Designing a nanobody against a plant glycosyl transferase family 28 domain protein

The target was a glycosyl transferase family 28 C-terminal domain-containing protein from Embryophyta: MEDGENDGKRLVFVTVGTTSFDALVKAVVSENVKEELHKRGYTHLLIQMGRGIYSPPKCDGADGSLAVDYFTFSSSIADYIRSASLVISHAGSGSIFETLKLGKPLIVVVNEDLMDNHQCELAEELEERKHLYCARPHTLHQTLTKMELESLVRYTPGDGTPVARIIDRFLGFPDD

The starting nanobody, numbered sequentially along its chain, was: EVQLVESGGGLVQAGGSLRLSCVASGITISSRAMAWYRQPPGNERDWVATIFSSYTMYADSVKGRFTVSRDNAKNTLYLQMNSLEPEDTATYYCWDVSNEIWGQGTLVTVSS

Here is the predicted structure of the unmutated complex.
Amino acid sequence: MEDGENDGKRLVFVTVGTTSFDALVKAVVSENVKEELHKRGYTHLLIQMGRGIYSPPKCDGADGSLAVDYFTFSSSIADYIRSASLVISHAGSGSIFETLKLGKPLIVVVNEDLMDNHQCELAEELEERKHLYCARPHTLHQTLTKMELESLVRYTPGDGTPVARIIDRFLGFPDD
Amino acid sequence: EVQLVESGGGLVQAGGSLRLSCVASGITISSRAMAWYRQPPGNERDWVATIFSSYTMYADSVKGRFTVSRDNAKNTLYLQMNSLEPEDTATYYCWDVSNEIWGQGTLVTVSS
């Protein structure tokens, strides 16, 4: 039996882990991104802003607009991912693989300020395999308007997969 | 200064029900995400439920048995716990998600 309390409500969970990524936080609360999320039927936007210092405007959604709230750290990140209808994540391998294991639609946003080729390589490889969409803060709106989430390929744990080999190659070890 | 004060814990038989309350001061709970956690004896704190505006989220172990709600006029968060089992025995904590503030906890003991 589906939980009737949330019937018709769809959560977008945004996470930067414990990092600082104000550019992502600013991008997800920009008017054009919020409009696109709302148009696609999302009703709630919950943001883990990590060590960032930008505090997005909160909204309780009482007028039918997108509800928005944020926090810095929680031990229940995996549970928020499990509840989400869409995850927008920094390029942290832990966040990526937890989301893929749970079968949730995923957009990975690369932090241009880090200048870390490995984050780009992982995200681009997984996007090429259609497991997720990859964006930058300034292209997030374009990604949202063009994406077809139903076309993403589900990551299946334990299938001897190219994804596991990508993880090992990128990280240099077998786990997150 | 933000304070969260839990109450309503106690001893209950398996299969029974309890309602926990968390009275908040220094914040308005209707404008933020609020959560319940629990800490079983000798274990770490586990997430139980979060309410964010009209959206509610539950740990798998409590879905269908527990309901999180709030009374905005009383600035009070609730956890209705039904069909309690001995593994629900824990100290239950209220958590202000955005300010990252804990309450003092209220002990729930479920006997078989």

All structures and binding effects here were computed, so they are plausible estimates and not measurements.

The first variant was A33I+S54D. In the binder's CDR1, Ala33 made a backbone hydrogen bond to the target's Asp69, while Ser54 in CDR2 lay against the target's Lys9 and hydrogen-bonded to it and to His44. The variant was a better predicted binder and became the reference, the design to build on and compare against. Ile33 packed against the target's Leu46, Asp69 and Phe71, and Asp54 kept the serine's contacts while adding a salt bridge to Lys9. Either the added nonpolar surface or the charge pair could have helped.

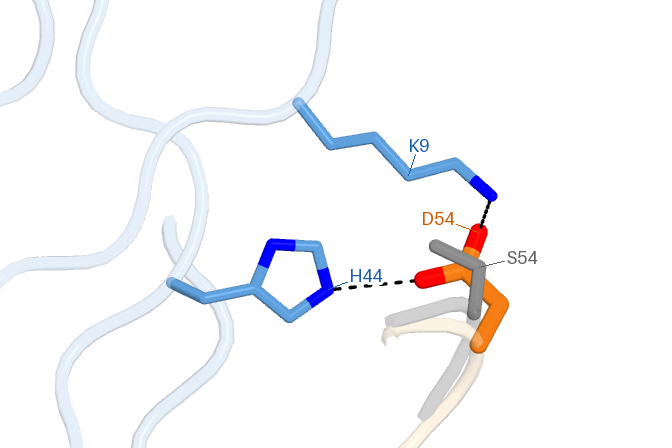
S54D is shown with the target's Lys9 and His44, with the old side chain gray, the new one orange and target residues blue. The close-ups each come from a single predicted structure, whose polar contacts are dashed; the text counts only contacts that most of the models share.

In F52P+S98F, the binder's Phe52 in CDR2 had covered a patch of target strands formed by Leu11, His44, Leu45, Leu46, Ala67, Val68 and Asp69. Ser98 in CDR3 had only grazed the target's Tyr70 and Phe71. Predicted binding was far poorer, and the variant could not be placed reliably on the target. Proline probably could not replace the broad ring, although the added bulk at 98 may also have hurt.

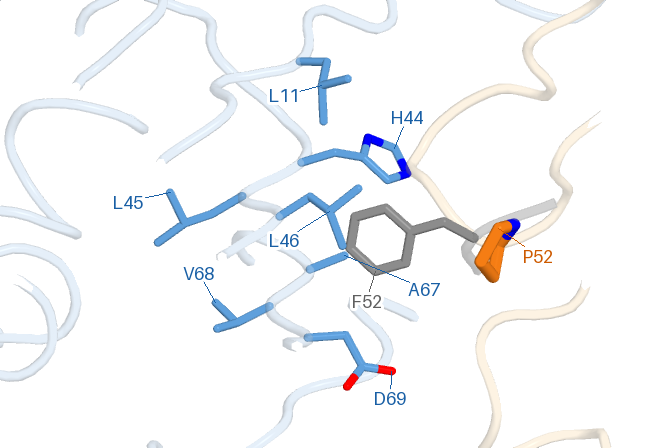
F52P is overlaid on the reference pose, among target residues including Leu11, His44 and Leu46.

F52T+D54E changed the same ring, along with the aspartate paired with the target's Lys9. This too was a far poorer predicted binder, with no dependable docking. Glutamate kept the charge on a longer arm, so the small, polar threonine on a largely nonpolar patch seemed the likelier cause.

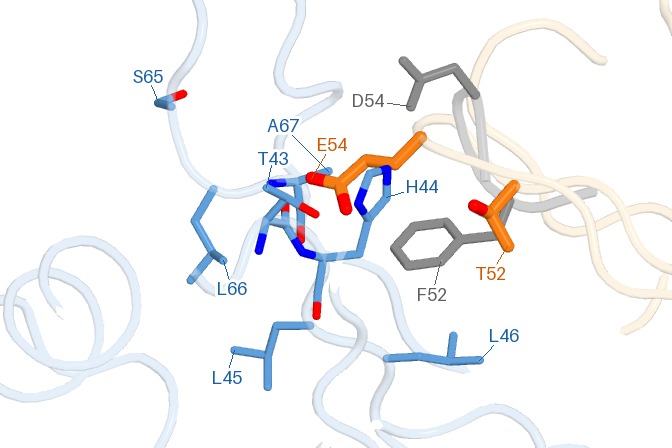
F52T+D54E is overlaid on the reference pose, near the target's His44, Leu46 and Ala67.

I33M replaced only the isoleucine resting on the target's Leu46, Asp69 and Phe71. The result was a poorer predicted binder. Met33 still touched Leu46 and Phe71 and reached Tyr80 in place of Asp69, while the binder's Arg32 came near the like-charged target Lys58. A flexible, unbranched chain may have fitted less snugly than a branched one.

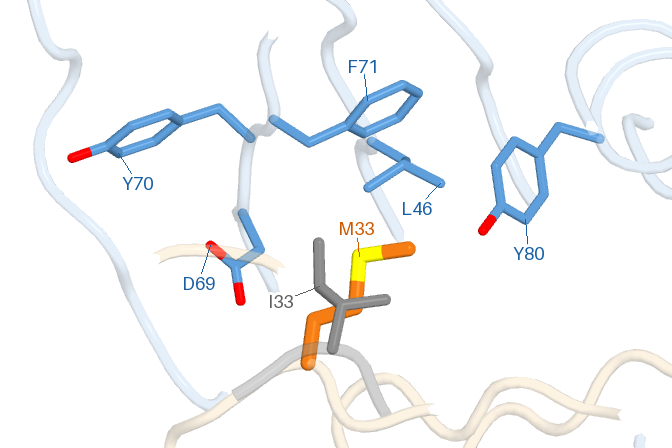
I33M is shown with the target's Leu46, Asp69, Phe71 and Tyr80.

F52Y+E100K added a hydroxyl to the ring on the strand patch and reversed the charge of CDR3's Glu100, which had hydrogen-bonded to the target's Thr72. The variant was a much poorer predicted binder, and its position on the target was uncertain. A buried hydroxyl without room or a partner can be costly, but the charge reversal could not be excluded.

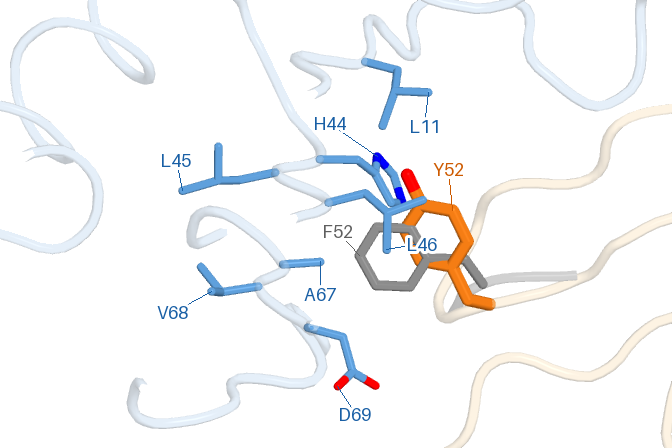
F52Y is overlaid on the reference pose, beside the target's Leu11, His44 and Leu46.

Next came Y55S+S98G. The binder's Tyr55 in CDR2 had packed against the target's Asn6, Lys9, Leu11 and His44 and hydrogen-bonded to Ser83, whereas Ser98 made only glancing contact. Predicted binding was far poorer, and no trustworthy complex emerged. Losing the ring's packing was the likelier reason, though glycine may also have loosened CDR3.

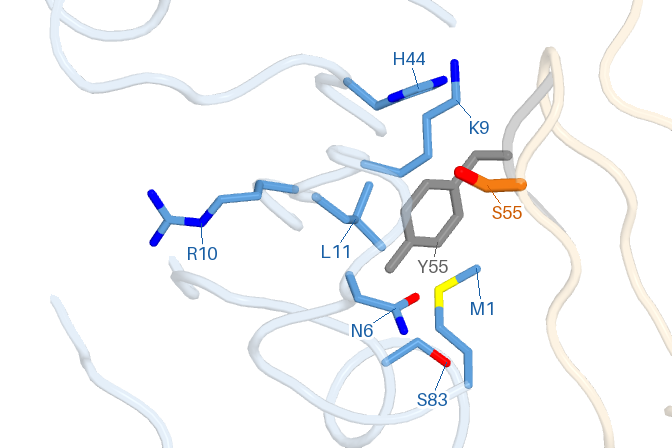
Y55S is shown with target residues including Asn6, Lys9, His44 and Ser83.

M57L altered a CDR2 methionine lying against Tyr80 and Ser83 on a target helix. This conservative swap gave a far poorer predicted binder. Leu57 touched the same residues, so the contacts did not explain the loss. Perhaps the site needed methionine's slender, flexible shape.

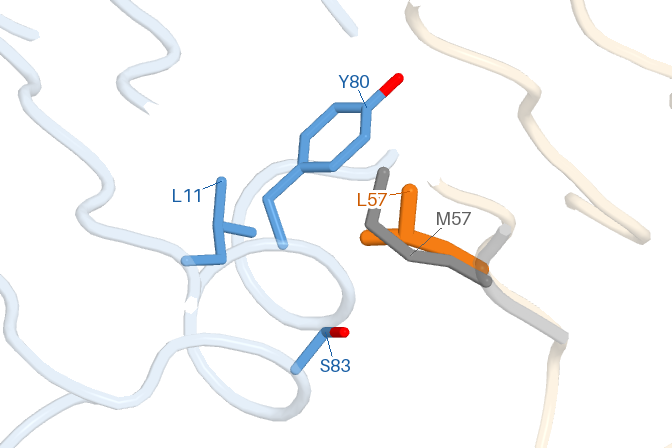
M57L is shown with the target's Leu11, Tyr80 and Ser83.

F52G+Y58E removed the side chain from the strand patch and replaced the binder's Tyr58, which had packed against and hydrogen-bonded to the target's Glu5. It was a far poorer predicted binder, without a reliable binding position. Both swaps were suspect, since glycine would leave the patch uncovered and glutamate would face a like charge.

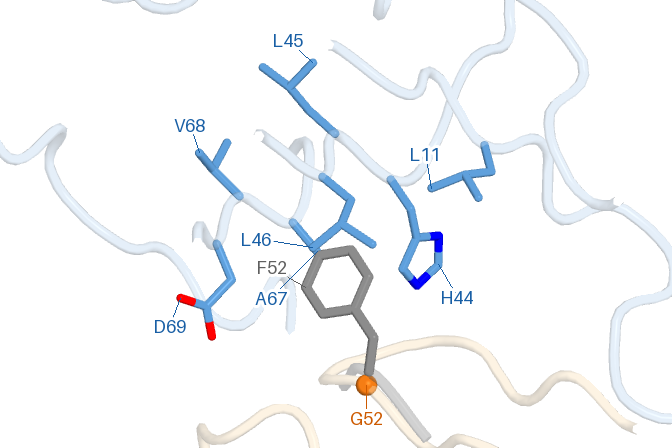
F52G is overlaid on the reference pose, with the target's Leu11, His44, Leu46 and their neighbors.

Y55F+T56L removed neighboring hydroxyls in CDR2. Tyr55 had hydrogen-bonded to the target's Ser83, and Thr56 to Glu5 and Asn6. The pair made a better predicted binder and became the reference. Phe55 kept the ring's packing and also touched the target's Arg10, while Leu56 lay against Glu5 and retained the backbone hydrogen bond to Asn6. Packing apparently mattered more here than side-chain hydrogen bonds, which must compete with water, but neither swap could be credited alone.

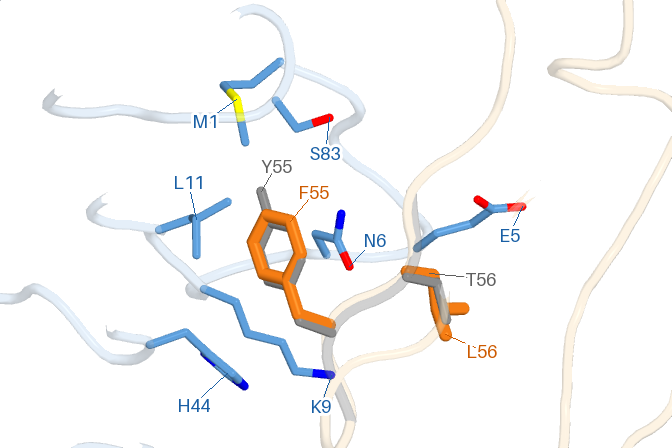
Y55F+T56L is shown with the target's Glu5, Asn6, Lys9, His44 and Ser83.

Y58K replaced the binder's tyrosine, which now simply rested against the target's Glu5. This was a better predicted binder and took over as the reference. The new lysine formed a salt bridge with Glu5. In the binder's framework, Thr67 gained a hydrogen bond to Glu5 and Trp47 gained contact with the target's Tyr80. Complementary charge was the probable reason, and it fitted the earlier loss with glutamate here.

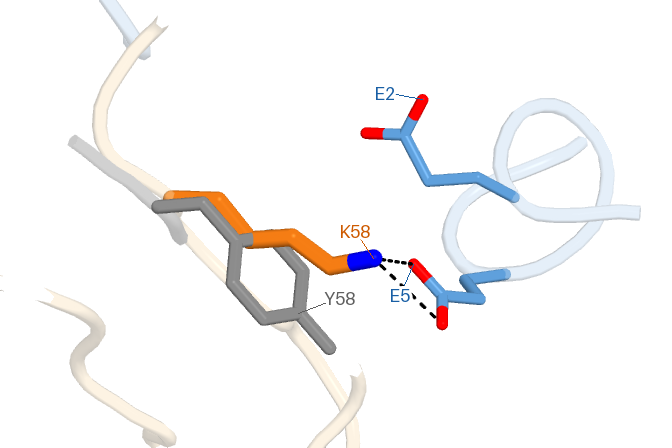
Y58K is shown with the target's Glu2 and Glu5.

In D54T+E100K, the binder's Asp54 had been paired with the target's Lys9, and Glu100 by now only brushed Thr72. The variant was a poorer predicted binder. Thr54 hydrogen-bonded to Lys9 and His44 but could not form the salt bridge, and Lys100 made little contact, so the lost charge pair was the likelier cause. The milder loss also suggested that tyrosine had contributed to the earlier F52Y+E100K result.

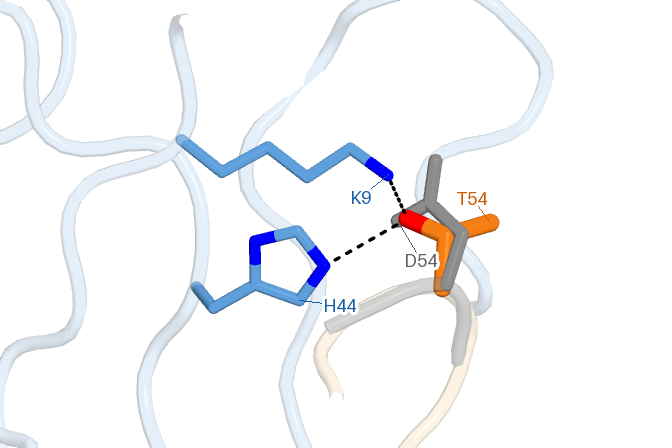
D54T is shown with the target's Lys9 and His44.

V97P+S98D changed CDR3, where Val97 packed against the target's Phe71 and Ser98 now hydrogen-bonded to the backbone of Tyr70. Predicted binding was poorer. Pro97 scarcely reached Phe71, and Asp98 formed a salt bridge with the target's Lys58 but also sat near its Asp69. Repulsion and lost packing may have outweighed the new charge pair.

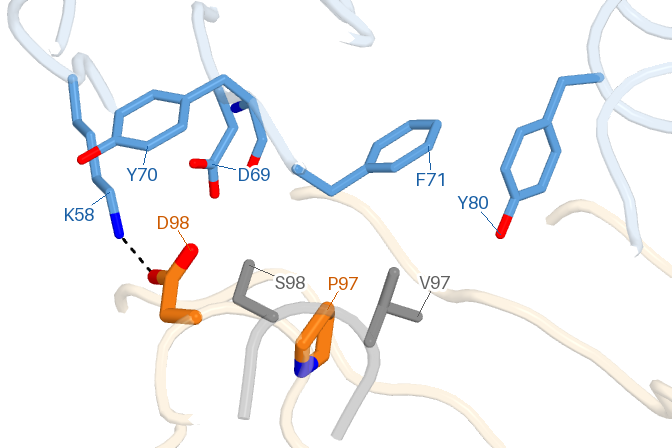
V97P+S98D is shown with the target's Lys58, Asp69, Tyr70 and Phe71.

I33L+L56I exchanged isomers at Ile33, then touching the target's Leu46 and Asp69, and at Leu56, beside Glu5 and Asn6. The variant was a comparable predicted binder, and the reference stayed. Leu33 packed against Leu46 and Phe71, and Ile56 kept the leucine's contacts. Both sites seemed to accept either branched shape.

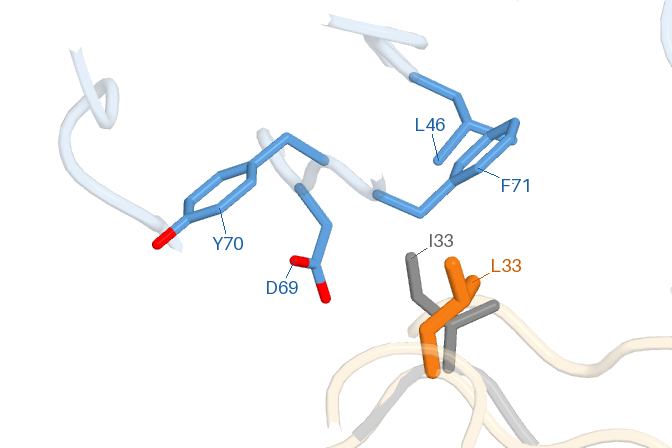
I33L is shown with the target's Leu46, Asp69, Tyr70 and Phe71.

F55I+S98D replaced the ring lying against the target's Asn6, Lys9, Arg10, Leu11 and His44, and the serine bonded to Tyr70. The outcome was a far poorer predicted binder. Ile55 touched only Lys9 and His44, the binder's Phe52 lost contact with Leu11, and Asp98 lay against the target's Phe71 and hydrogen-bonded to Thr72. Together with the serine variant at 55, this suggested that a flat ring was needed there, though both variants also changed position 98.

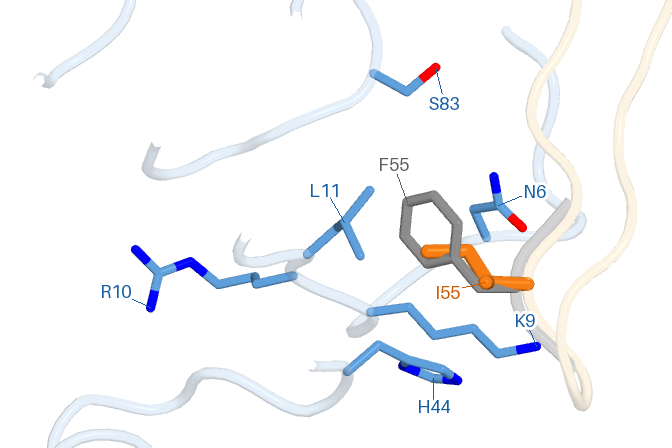
F55I is shown with target residues including Asn6, Lys9, Leu11 and His44.

I33P+D54N changed the isoleucine on the target's Leu46 and Asp69 and the aspartate paired with Lys9. It was a poorer predicted binder. Pro33 no longer reached Leu46, and Asn54 kept the hydrogen bonds but lost the salt bridge. Either loss could have been responsible.

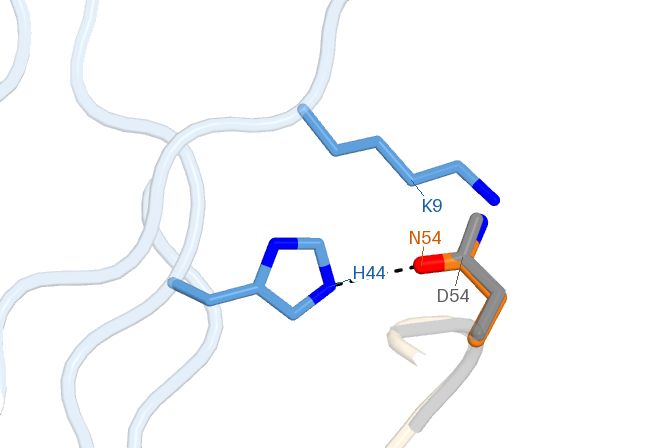
D54N is shown with the target's Lys9 and His44.

The best design carried A33I+S54D+Y55F+T56L+Y58K and was a far better predicted binder than the start, with a confidently modelled interface: EVQLVESGGGLVQAGGSLRLSCVASGITISSRIMAWYRQPPGNERDWVATIFSDFLMKADSVKGRFTVSRDNAKNTLYLQMNSLEPEDTATYYCWDVSNEIWGQGTLVTVSS

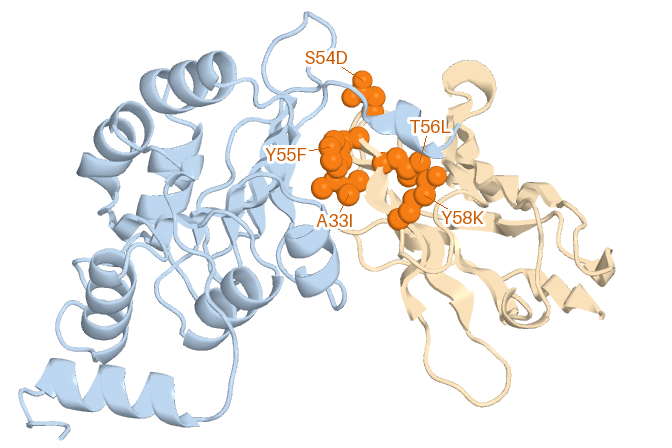
The whole final complex is shown with the target pale blue, the binder pale orange and the side chains that differ from the start as orange spheres.

Against this target, the predictions favored an interface carried mainly by CDR2. They favored phenylalanine at binder position 52 over the target's strand patch, an aromatic ring at 55 against Lys9, Leu11 and His44, and methionine at 57 against Tyr80. Around these, they favored aspartate at 54 for the target's Lys9, lysine at 58 for its Glu5, and isoleucine or leucine at 33 and 56. They disfavored variants that replaced Phe52, removed the ring at 55, neutralized Asp54, or put leucine at 57, methionine or proline at 33, or an acid at 58 or 98. Of these preferences, only Met57 over leucine, Ile33 over methionine and Lys58 over tyrosine came from single swaps, and the rest were inferred from pairs.